Researcher: The binder covers a mostly helical surface of a CFEM domain-containing protein, where small and hydrophobic residues lie among glutamines and basic side chains.

Target: MKLTTLLAVTLATLAASQTINDVPKCAIPCLDDAIKSKTSCDVKDYKCVCKKENFRKVQGAATACVVQKCGSDVALQQVLPATRKLCAAQ

Starting minibinder: YLKVILKIIKKNEEFMKETENMKFSSLNEAQDVYLDFVEKELKPLIQQAEAEAPESLKEEVYYAIPYILFYFQVMFLKRVQEDIKKRNQ

Backbone model:
């Protein structure tokens, strides 16, 4: 029972790590800074970040940085879908 | 709850029109104005939409609202970025 539960948790975290790799690299510093400044979550704790109140704070704080570093087209076409996919996996 | 989501969209469209002639010195300044608008004008509607959503659709509503907010924030910041570039020519 405990071993199968641990495997399910690790598989879920590996899937989340793979979907963070779909996020454009230019957006990663923006997201990391927003998580640090707007939440008490660990930067890689996407289950925490993806809770609705944390997610809205991070998204709001990171967007100017994402637009500056990635551009508005990448923000809408790549960052938005990748982050939604990441949070759906949690 | 659909009517509340449409009202959130309409308020974002009104924000875009009302801020059309504002001059911002940076994207961060414009972002702060948008986030203040969200807190003061949209938060009650967001809370209403979340409260009215059927239990079977609560997760979908939670992600639809951030999608709408991100879209308008990006479009607003894109316009501000273009305006800053024009002033520097």
């Amino acid at each position: 029972m405990k071993l199968t539960t641990l495997l399910a948790v690790t598989l879920a975290t590996l899937a989340a790590s793979q979907t963070i790799n779909d996020v454009p690299k230019c957006a990663i510093p923006c997201l990391d800074d927003a998580i640090k400044s707007k939440t008490s979550c660990d930067v890689k704790d996407y289950k925490c970040v993806c809770k609705k109140e944390n997610f809205r704070k991070v998204q709001g704080a990171a967007t100017a940085c994402v637009v500056q570093k990635c551009g508005s087209d990448v923000a809408l076409q790549q960052v938005l879908p990748a982050t939604r996919k990441l949070c759906a996996a949690q | 709850y659909l009517k509340v989501i449409l009202k959130i969209i309409k308020k974002n469209e009104e924000f875009m029109k009302e801020t059309e002639n504002m001059k911002f010195s940076s994207l961060n300044e414009a972002q702060d104005v948008y986030l203040d608008f969200v807190e003061k004008e949209l938060k009650p509607l967001i809370q209403q939409a979340e409260a009215e959503a059927p239990e079977s659709l609560k997760e979908e509503v939670y992600y639809a609202i951030p999608y709408i907010l991100f879209y308008f924030q990006v479009m607003f910041l894109k316009r501000v970025q273009e305006d800053i570039k024009k002033r520097n020519q």

How are replacements in the binder judged?

Modeller: Each trial is compared with the reference, the best design so far. All structures and outcomes are computed predictions, not measurements.

Researcher: What does Glu13Lys/Asn28Gln/Tyr63Glu/Asp83Asn do?

Modeller: Predicted affinity is higher, and all four replacements enter the reference. Binder Tyr63 rests against target Arg84, whereas Glu63 only grazes it. Position 28 loses a faint contact with target Ala64, and positions 13 and 83 have no steady contact before or after. These contacts do not explain the gain.

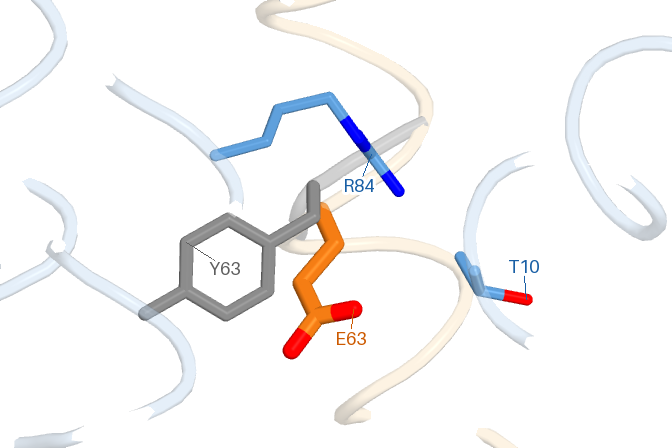
Tyr63Glu near target Thr10 and Arg84, with the old binder overlaid on the new pose, the old side chain gray, the new orange and target residues blue. Here and below, any dashes link polar atoms that lie close in one sampled model; the text follows the consensus of the predictions, so the two can differ.

Researcher: And Ala64Leu/Leu77Arg/Lys78Arg?

Modeller: This is predicted to be severely damaging, and the binder cannot be placed reliably. In the reference, Leu77 covers target Thr63, Ala64 and Val67. That largely nonpolar patch may suit a charged arginine poorly, though the trial does not isolate it.

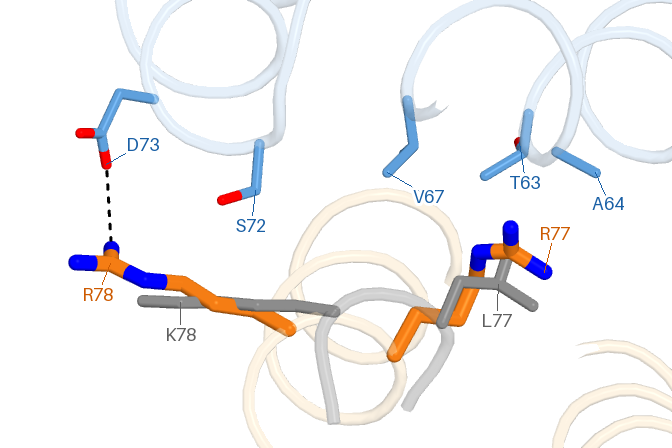
Leu77Arg/Lys78Arg with target Thr63, Ala64, Val67, Ser72 and Asp73.

Researcher: What about Tyr62Glu/Pro66His/Phe70His/Gln73Asn?

Modeller: Predicted affinity is lower. Binder Glu62 gains a salt bridge to target Lys52, and both histidines hydrogen-bond to target Gln59. However, position 70 loses target Thr63 and Leu76, and the shorter Asn73 misses the backbone of target Gly60. The added polar contacts apparently do not compensate.

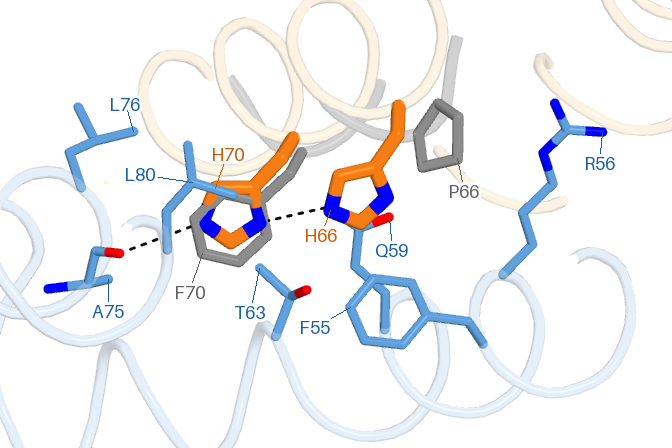
Pro66His/Phe70His with target Phe55, Gln59, Thr63, Ala75 and Leu80.

Researcher: How does Glu63Tyr/Val74Tyr/Leu77Tyr/Lys78Ser fare?

Modeller: Its predicted affinity is much lower. Binder Tyr74 reaches target Thr63 and Val66, and Tyr77 keeps the leucine's partners, but binder Gln73 loses its hydrogen bond to target Gly60. The larger rings may disturb the close fit between helices.

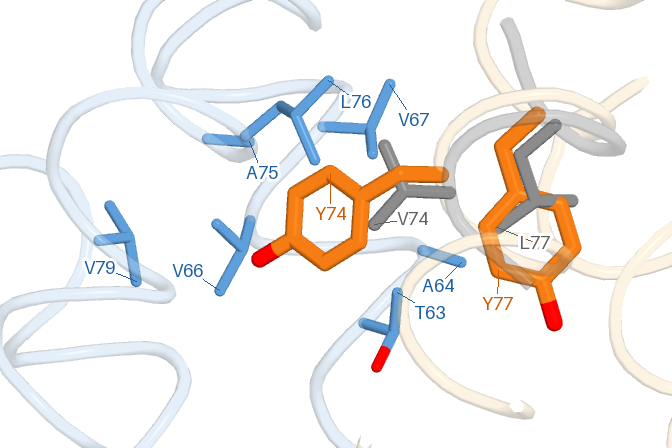
Val74Tyr/Leu77Tyr with target Thr63, Ala64, Val66, Val67 and Leu76.

Researcher: What happens with Leu27Phe/Phe70Leu/Lys78Arg?

Modeller: The combination is predicted to be damaging. Binder Phe27 touches more of the target, and Arg78 forms a salt bridge with target Asp73. Meanwhile, binder positions 70 and 74 both lose target Ala75, and Leu77 loses target Val67. Gains at the edge may not repay looser central packing.

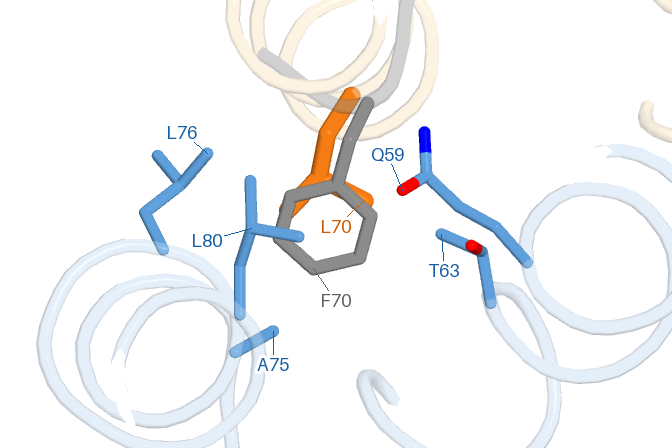
Phe70Leu with target Gln59, Thr63, Ala75, Leu76 and Leu80.

Researcher: And Leu27His/Tyr67Lys/Tyr71Trp/Gln73Leu?

Modeller: Predicted affinity is far lower, with no dependable binding arrangement. In the reference, Tyr67 lies against target Leu80 and Arg84, so a lysine there could meet charge repulsion. Leucine also cannot supply binder Gln73's side-chain hydrogen bond. Both explanations are inferences.

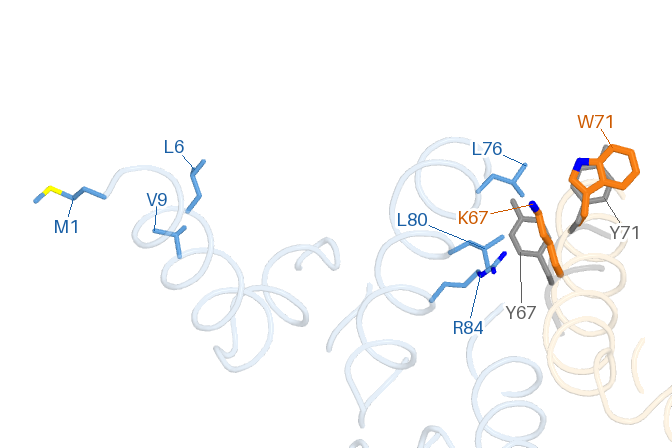
Tyr67Lys/Tyr71Trp with target residues including Leu76, Leu80 and Arg84.

Researcher: What comes of Glu50Val/Ala64Gly/Phe70Thr?

Modeller: It is predicted to be tolerated, with affinity about unchanged, so the reference stays. Binder Val50 loses the salt bridges to target Lys52 and Arg56, and Thr70 retains only target Leu80. A new bridge from binder Glu39 to target Arg56 may compensate, although binder Lys43 brings a like charge close. In this combination, the Phe70 ring appears dispensable.

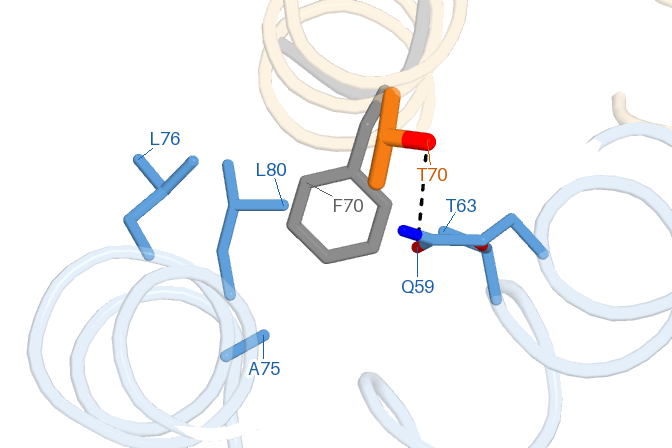
Phe70Thr with target Gln59, Thr63, Ala75, Leu76 and Leu80.

Researcher: How about Gln31Thr/Tyr67Leu/Val74Asn?

Modeller: These are predicted to be very damaging together. Binder Gln31 hydrogen-bonds to the backbone of target Gly60, Ala61 and Ala64, and the shorter threonine loses those bonds. Leu67 keeps the tyrosine's partners, while Asn74 bonds to target Ser72 but leaves target Val67 and Ala75. Lost backbone bonds and lost hydrophobic packing could both contribute.

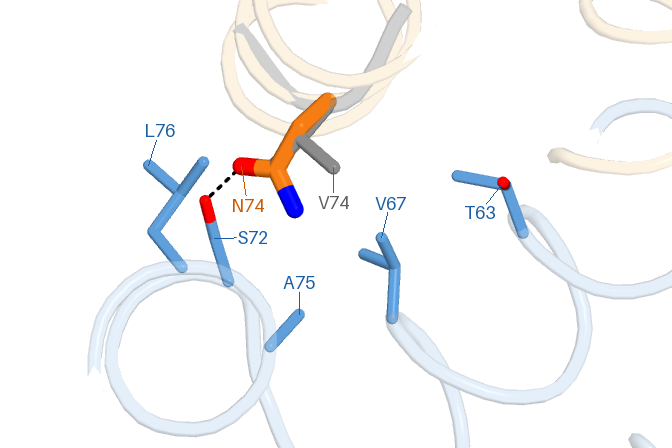
Val74Asn with target Val67, Ser72, Ala75 and Leu76.

Researcher: What does Asn12Gly/Glu18Ser/Pro66Asn do?

Modeller: Predicted affinity is much higher, and this becomes the reference. Binder Asn66 keeps proline's contact with target Phe55 and backbone bond to target Gln59, adding a hydrogen bond to target Arg56. Binder Tyr62 and Leu69 also settle against that arginine, and binder Glu59 takes over from Glu50 in pairing with target Lys52. Removing proline may relax the helix, but positions 12 and 18, though away from the interface, could share the credit.

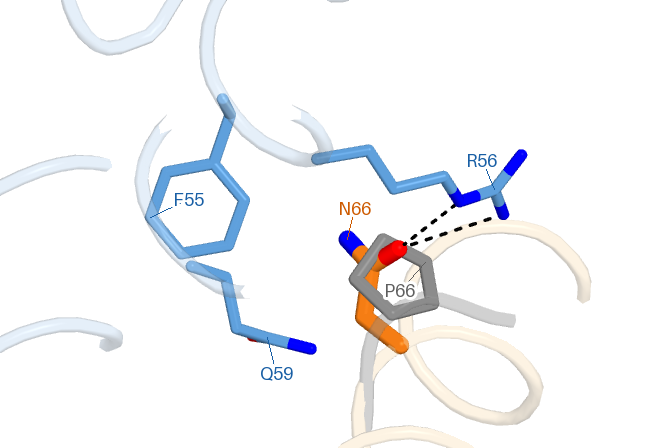
Pro66Asn with target Phe55, Arg56 and Gln59.

Researcher: And Leu27Asn/Gln31Gly/Glu59Thr/Gln81Asn?

Modeller: This trial has lower predicted affinity. Binder Asn27 gains a hydrogen bond to the backbone of target Ala64, but Gly31 gives up all the glutamine's contacts, and neutral Thr59 cannot form a salt bridge with target Lys52. Those losses plausibly outweigh the gain.

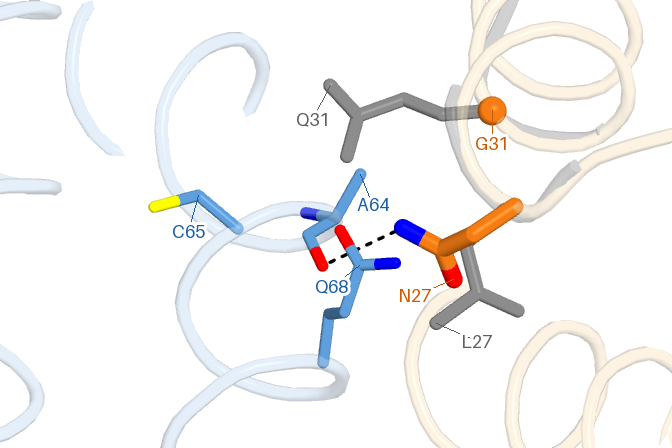
Leu27Asn/Gln31Gly near target Ala64, Cys65 and Gln68, with the old binder overlaid on the new pose.

Researcher: What about Leu27Phe/Tyr62Phe/Phe70Met/Lys78Glu?

Modeller: Predicted affinity is far lower. The new phenylalanines broaden their contacts, yet target Leu76 loses both binder position 70 and Tyr71. Binder Gln31's bond to target Gly60 and binder Glu59's bridge to target Lys52 also disappear, suggesting a disturbance across the interface.

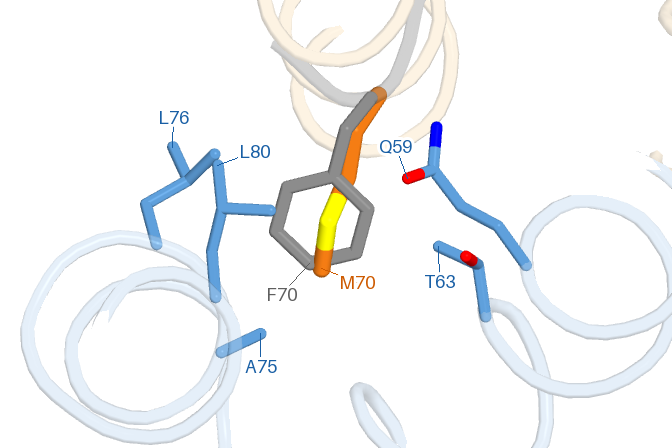
Phe70Met with target Gln59, Thr63, Ala75, Leu76 and Leu80.

Researcher: How does Leu27Met/Tyr62Lys/Leu77Tyr compare?

Modeller: It is predicted to be strongly damaging. Binder Tyr62 lies along target Lys52 and Arg56, whereas Lys62 brings a positive charge close to that lysine, probably causing repulsion. Met27 and Tyr77 keep the earlier partners, but binder Gln31 again loses its bond to target Gly60.

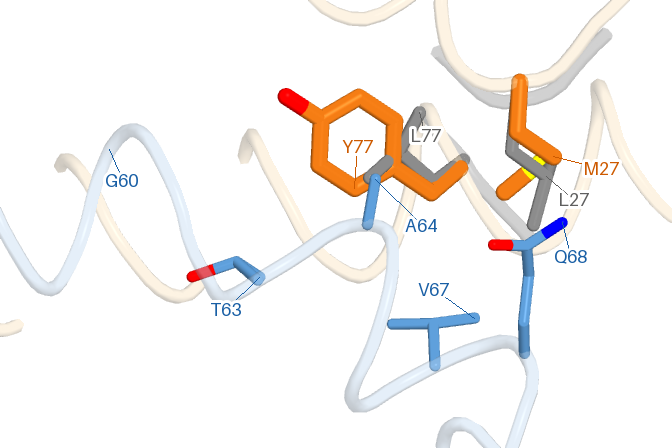
Leu27Met/Leu77Tyr with target Gly60, Thr63, Ala64, Val67 and Gln68.

Researcher: And Leu35Ile/Ile65Val/Phe70Asp?

Modeller: Predicted affinity is lower. Contacts at binder positions 35 and 65 hardly change. Asp70 hydrogen-bonds to target Gln59 but loses target Thr63, Ala75 and Leu76. Since threonine loses these too in a tolerated combination, the cost may lie in placing a charge beside a hydrophobic patch.

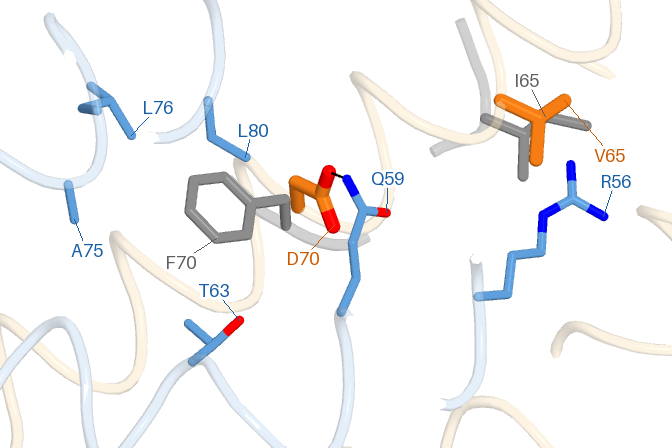
Ile65Val/Phe70Asp with target Arg56, Gln59, Leu76 and Leu80.

Researcher: What happens with Leu35Glu/Glu50Ala/Glu63Pro/Lys78Tyr?

Modeller: The set is predicted to be severely damaging, and no trustworthy complex emerges. In the reference, Leu35 covers target Gly60, Glu50 pairs with target Arg56, and Lys78 meets target Ser72. A buried charge, a missing salt bridge or a proline within the helix could each be responsible.

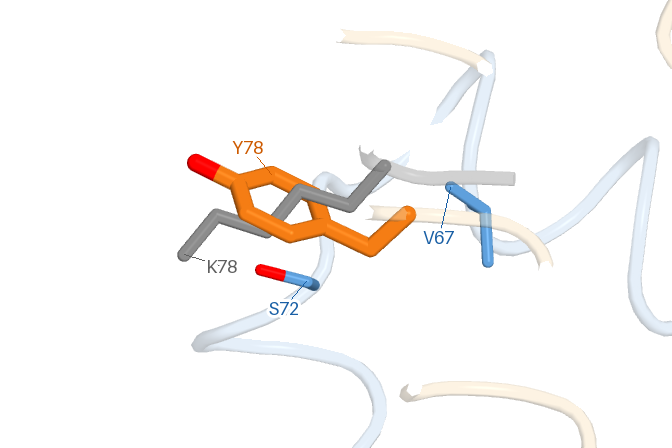
Lys78Tyr with target Val67 and Ser72.

Researcher: How about Tyr62Gln/Phe70Asp/Gln73Ser/Met75Asn?

Modeller: Predicted affinity is much lower. Binder Asp70 forms a salt bridge with target Arg84, but keeps only target Leu80 from the ring's partners. Binder Gln62, Ser73 and Asn75 make no steady contact, and Asn66 loses target Phe55 and Gln59. The smaller polar side chains seem to leave this helix poorly seated.

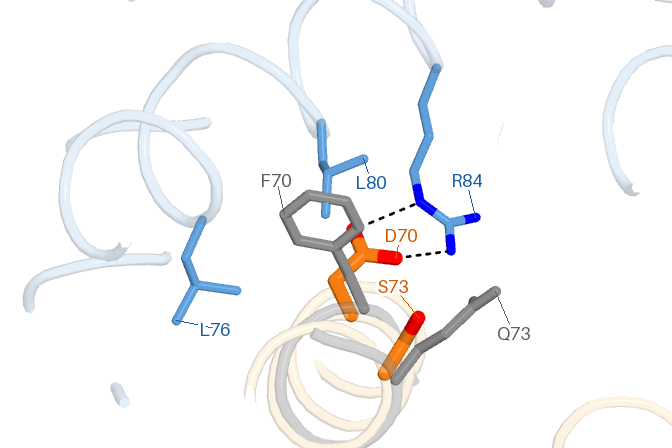
Phe70Asp/Gln73Ser near target Leu76, Leu80 and Arg84, with the old binder overlaid on the new pose.

Researcher: What does Leu35Ile/Glu50Asp/Glu63Asp/Gln73Leu do?

Modeller: It is predicted to be very damaging. Binder Asp50 preserves the bridge to target Arg56, and Asp63 gains a backbone hydrogen bond with target Arg84. However, Ile35 only brushes target Gly60, and Leu73 cannot hydrogen-bond to it. Glycine leaves the backbone accessible, and a poorer fit there may explain the drop.

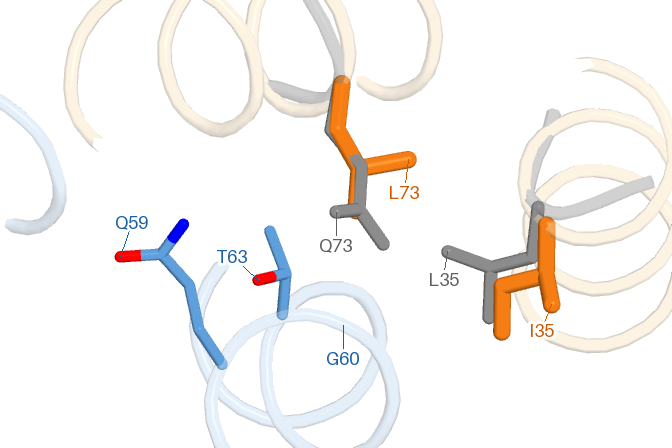
Leu35Ile/Gln73Leu with target Gln59, Gly60 and Thr63.

Researcher: And Leu27Phe/Val74Gly/Leu77Ala/Gln81Leu?

Modeller: Predicted affinity is far lower. Binder Gly74 loses valine's packing, Ala77 retains only target Val67, and Gln31 loses its bonds to the target backbone. Binder Leu81 now sits against target Val67 and Gln68, but apparently cannot replace the missing central bulk.

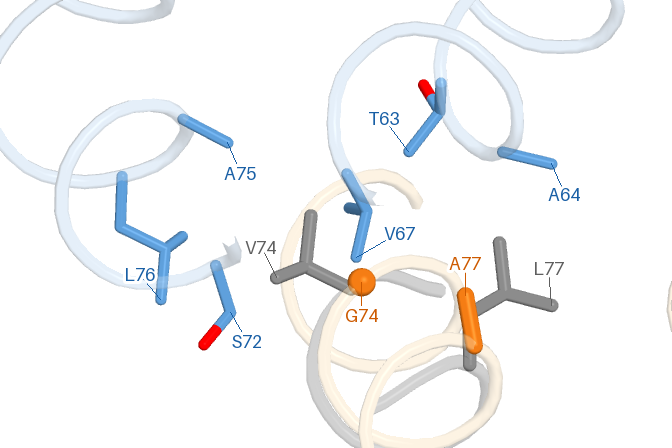
Val74Gly/Leu77Ala with target Thr63, Ala64, Val67, Ala75 and Leu76.

Researcher: Which design is best overall?

Modeller: The one combining Glu13Lys/Asn28Gln/Tyr63Glu/Asp83Asn with Asn12Gly/Glu18Ser/Pro66Asn. Its predicted affinity is much higher than the starting design's, and its interface is modelled with confidence.

Final design: YLKVILKIIKKGKEFMKSTENMKFSSLQEAQDVYLDFVEKELKPLIQQAEAEAPESLKEEVYEAINYILFYFQVMFLKRVQENIKKRNQ

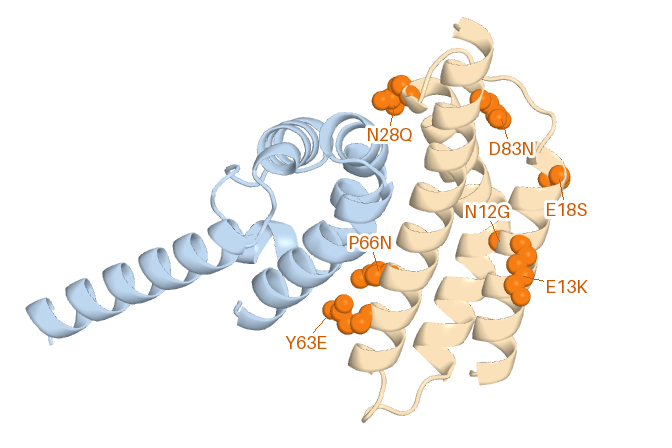
The whole final complex, with the target pale blue, the binder pale orange and side chains that differ from the start as orange spheres.

Researcher: What does this target want from a binder?

Modeller: Because replacements come in groups, single-position preferences are inferences. The predictions favor glutamines at binder positions 31 and 73, long enough to hydrogen-bond to the target backbone around Gly60, with binder Leu35 alongside. They favor moderate aliphatic side chains, binder Val74 and Leu77, against the patch around target Val67. Binder Phe70 spans target Thr63, Ala75, Leu76 and Leu80, although threonine is tolerated in one combination.

Around target Lys52 and Arg56, the favored binder offers acidic Glu50 and Glu59, aromatic Tyr62 and hydrogen-bonding Asn66. The predictions argue against positive charge at binder position 62, charge at 70 or 77, very large or very small side chains at 74 and 77, and trading the glutamines' bonds to the target backbone for extra contacts at the edge.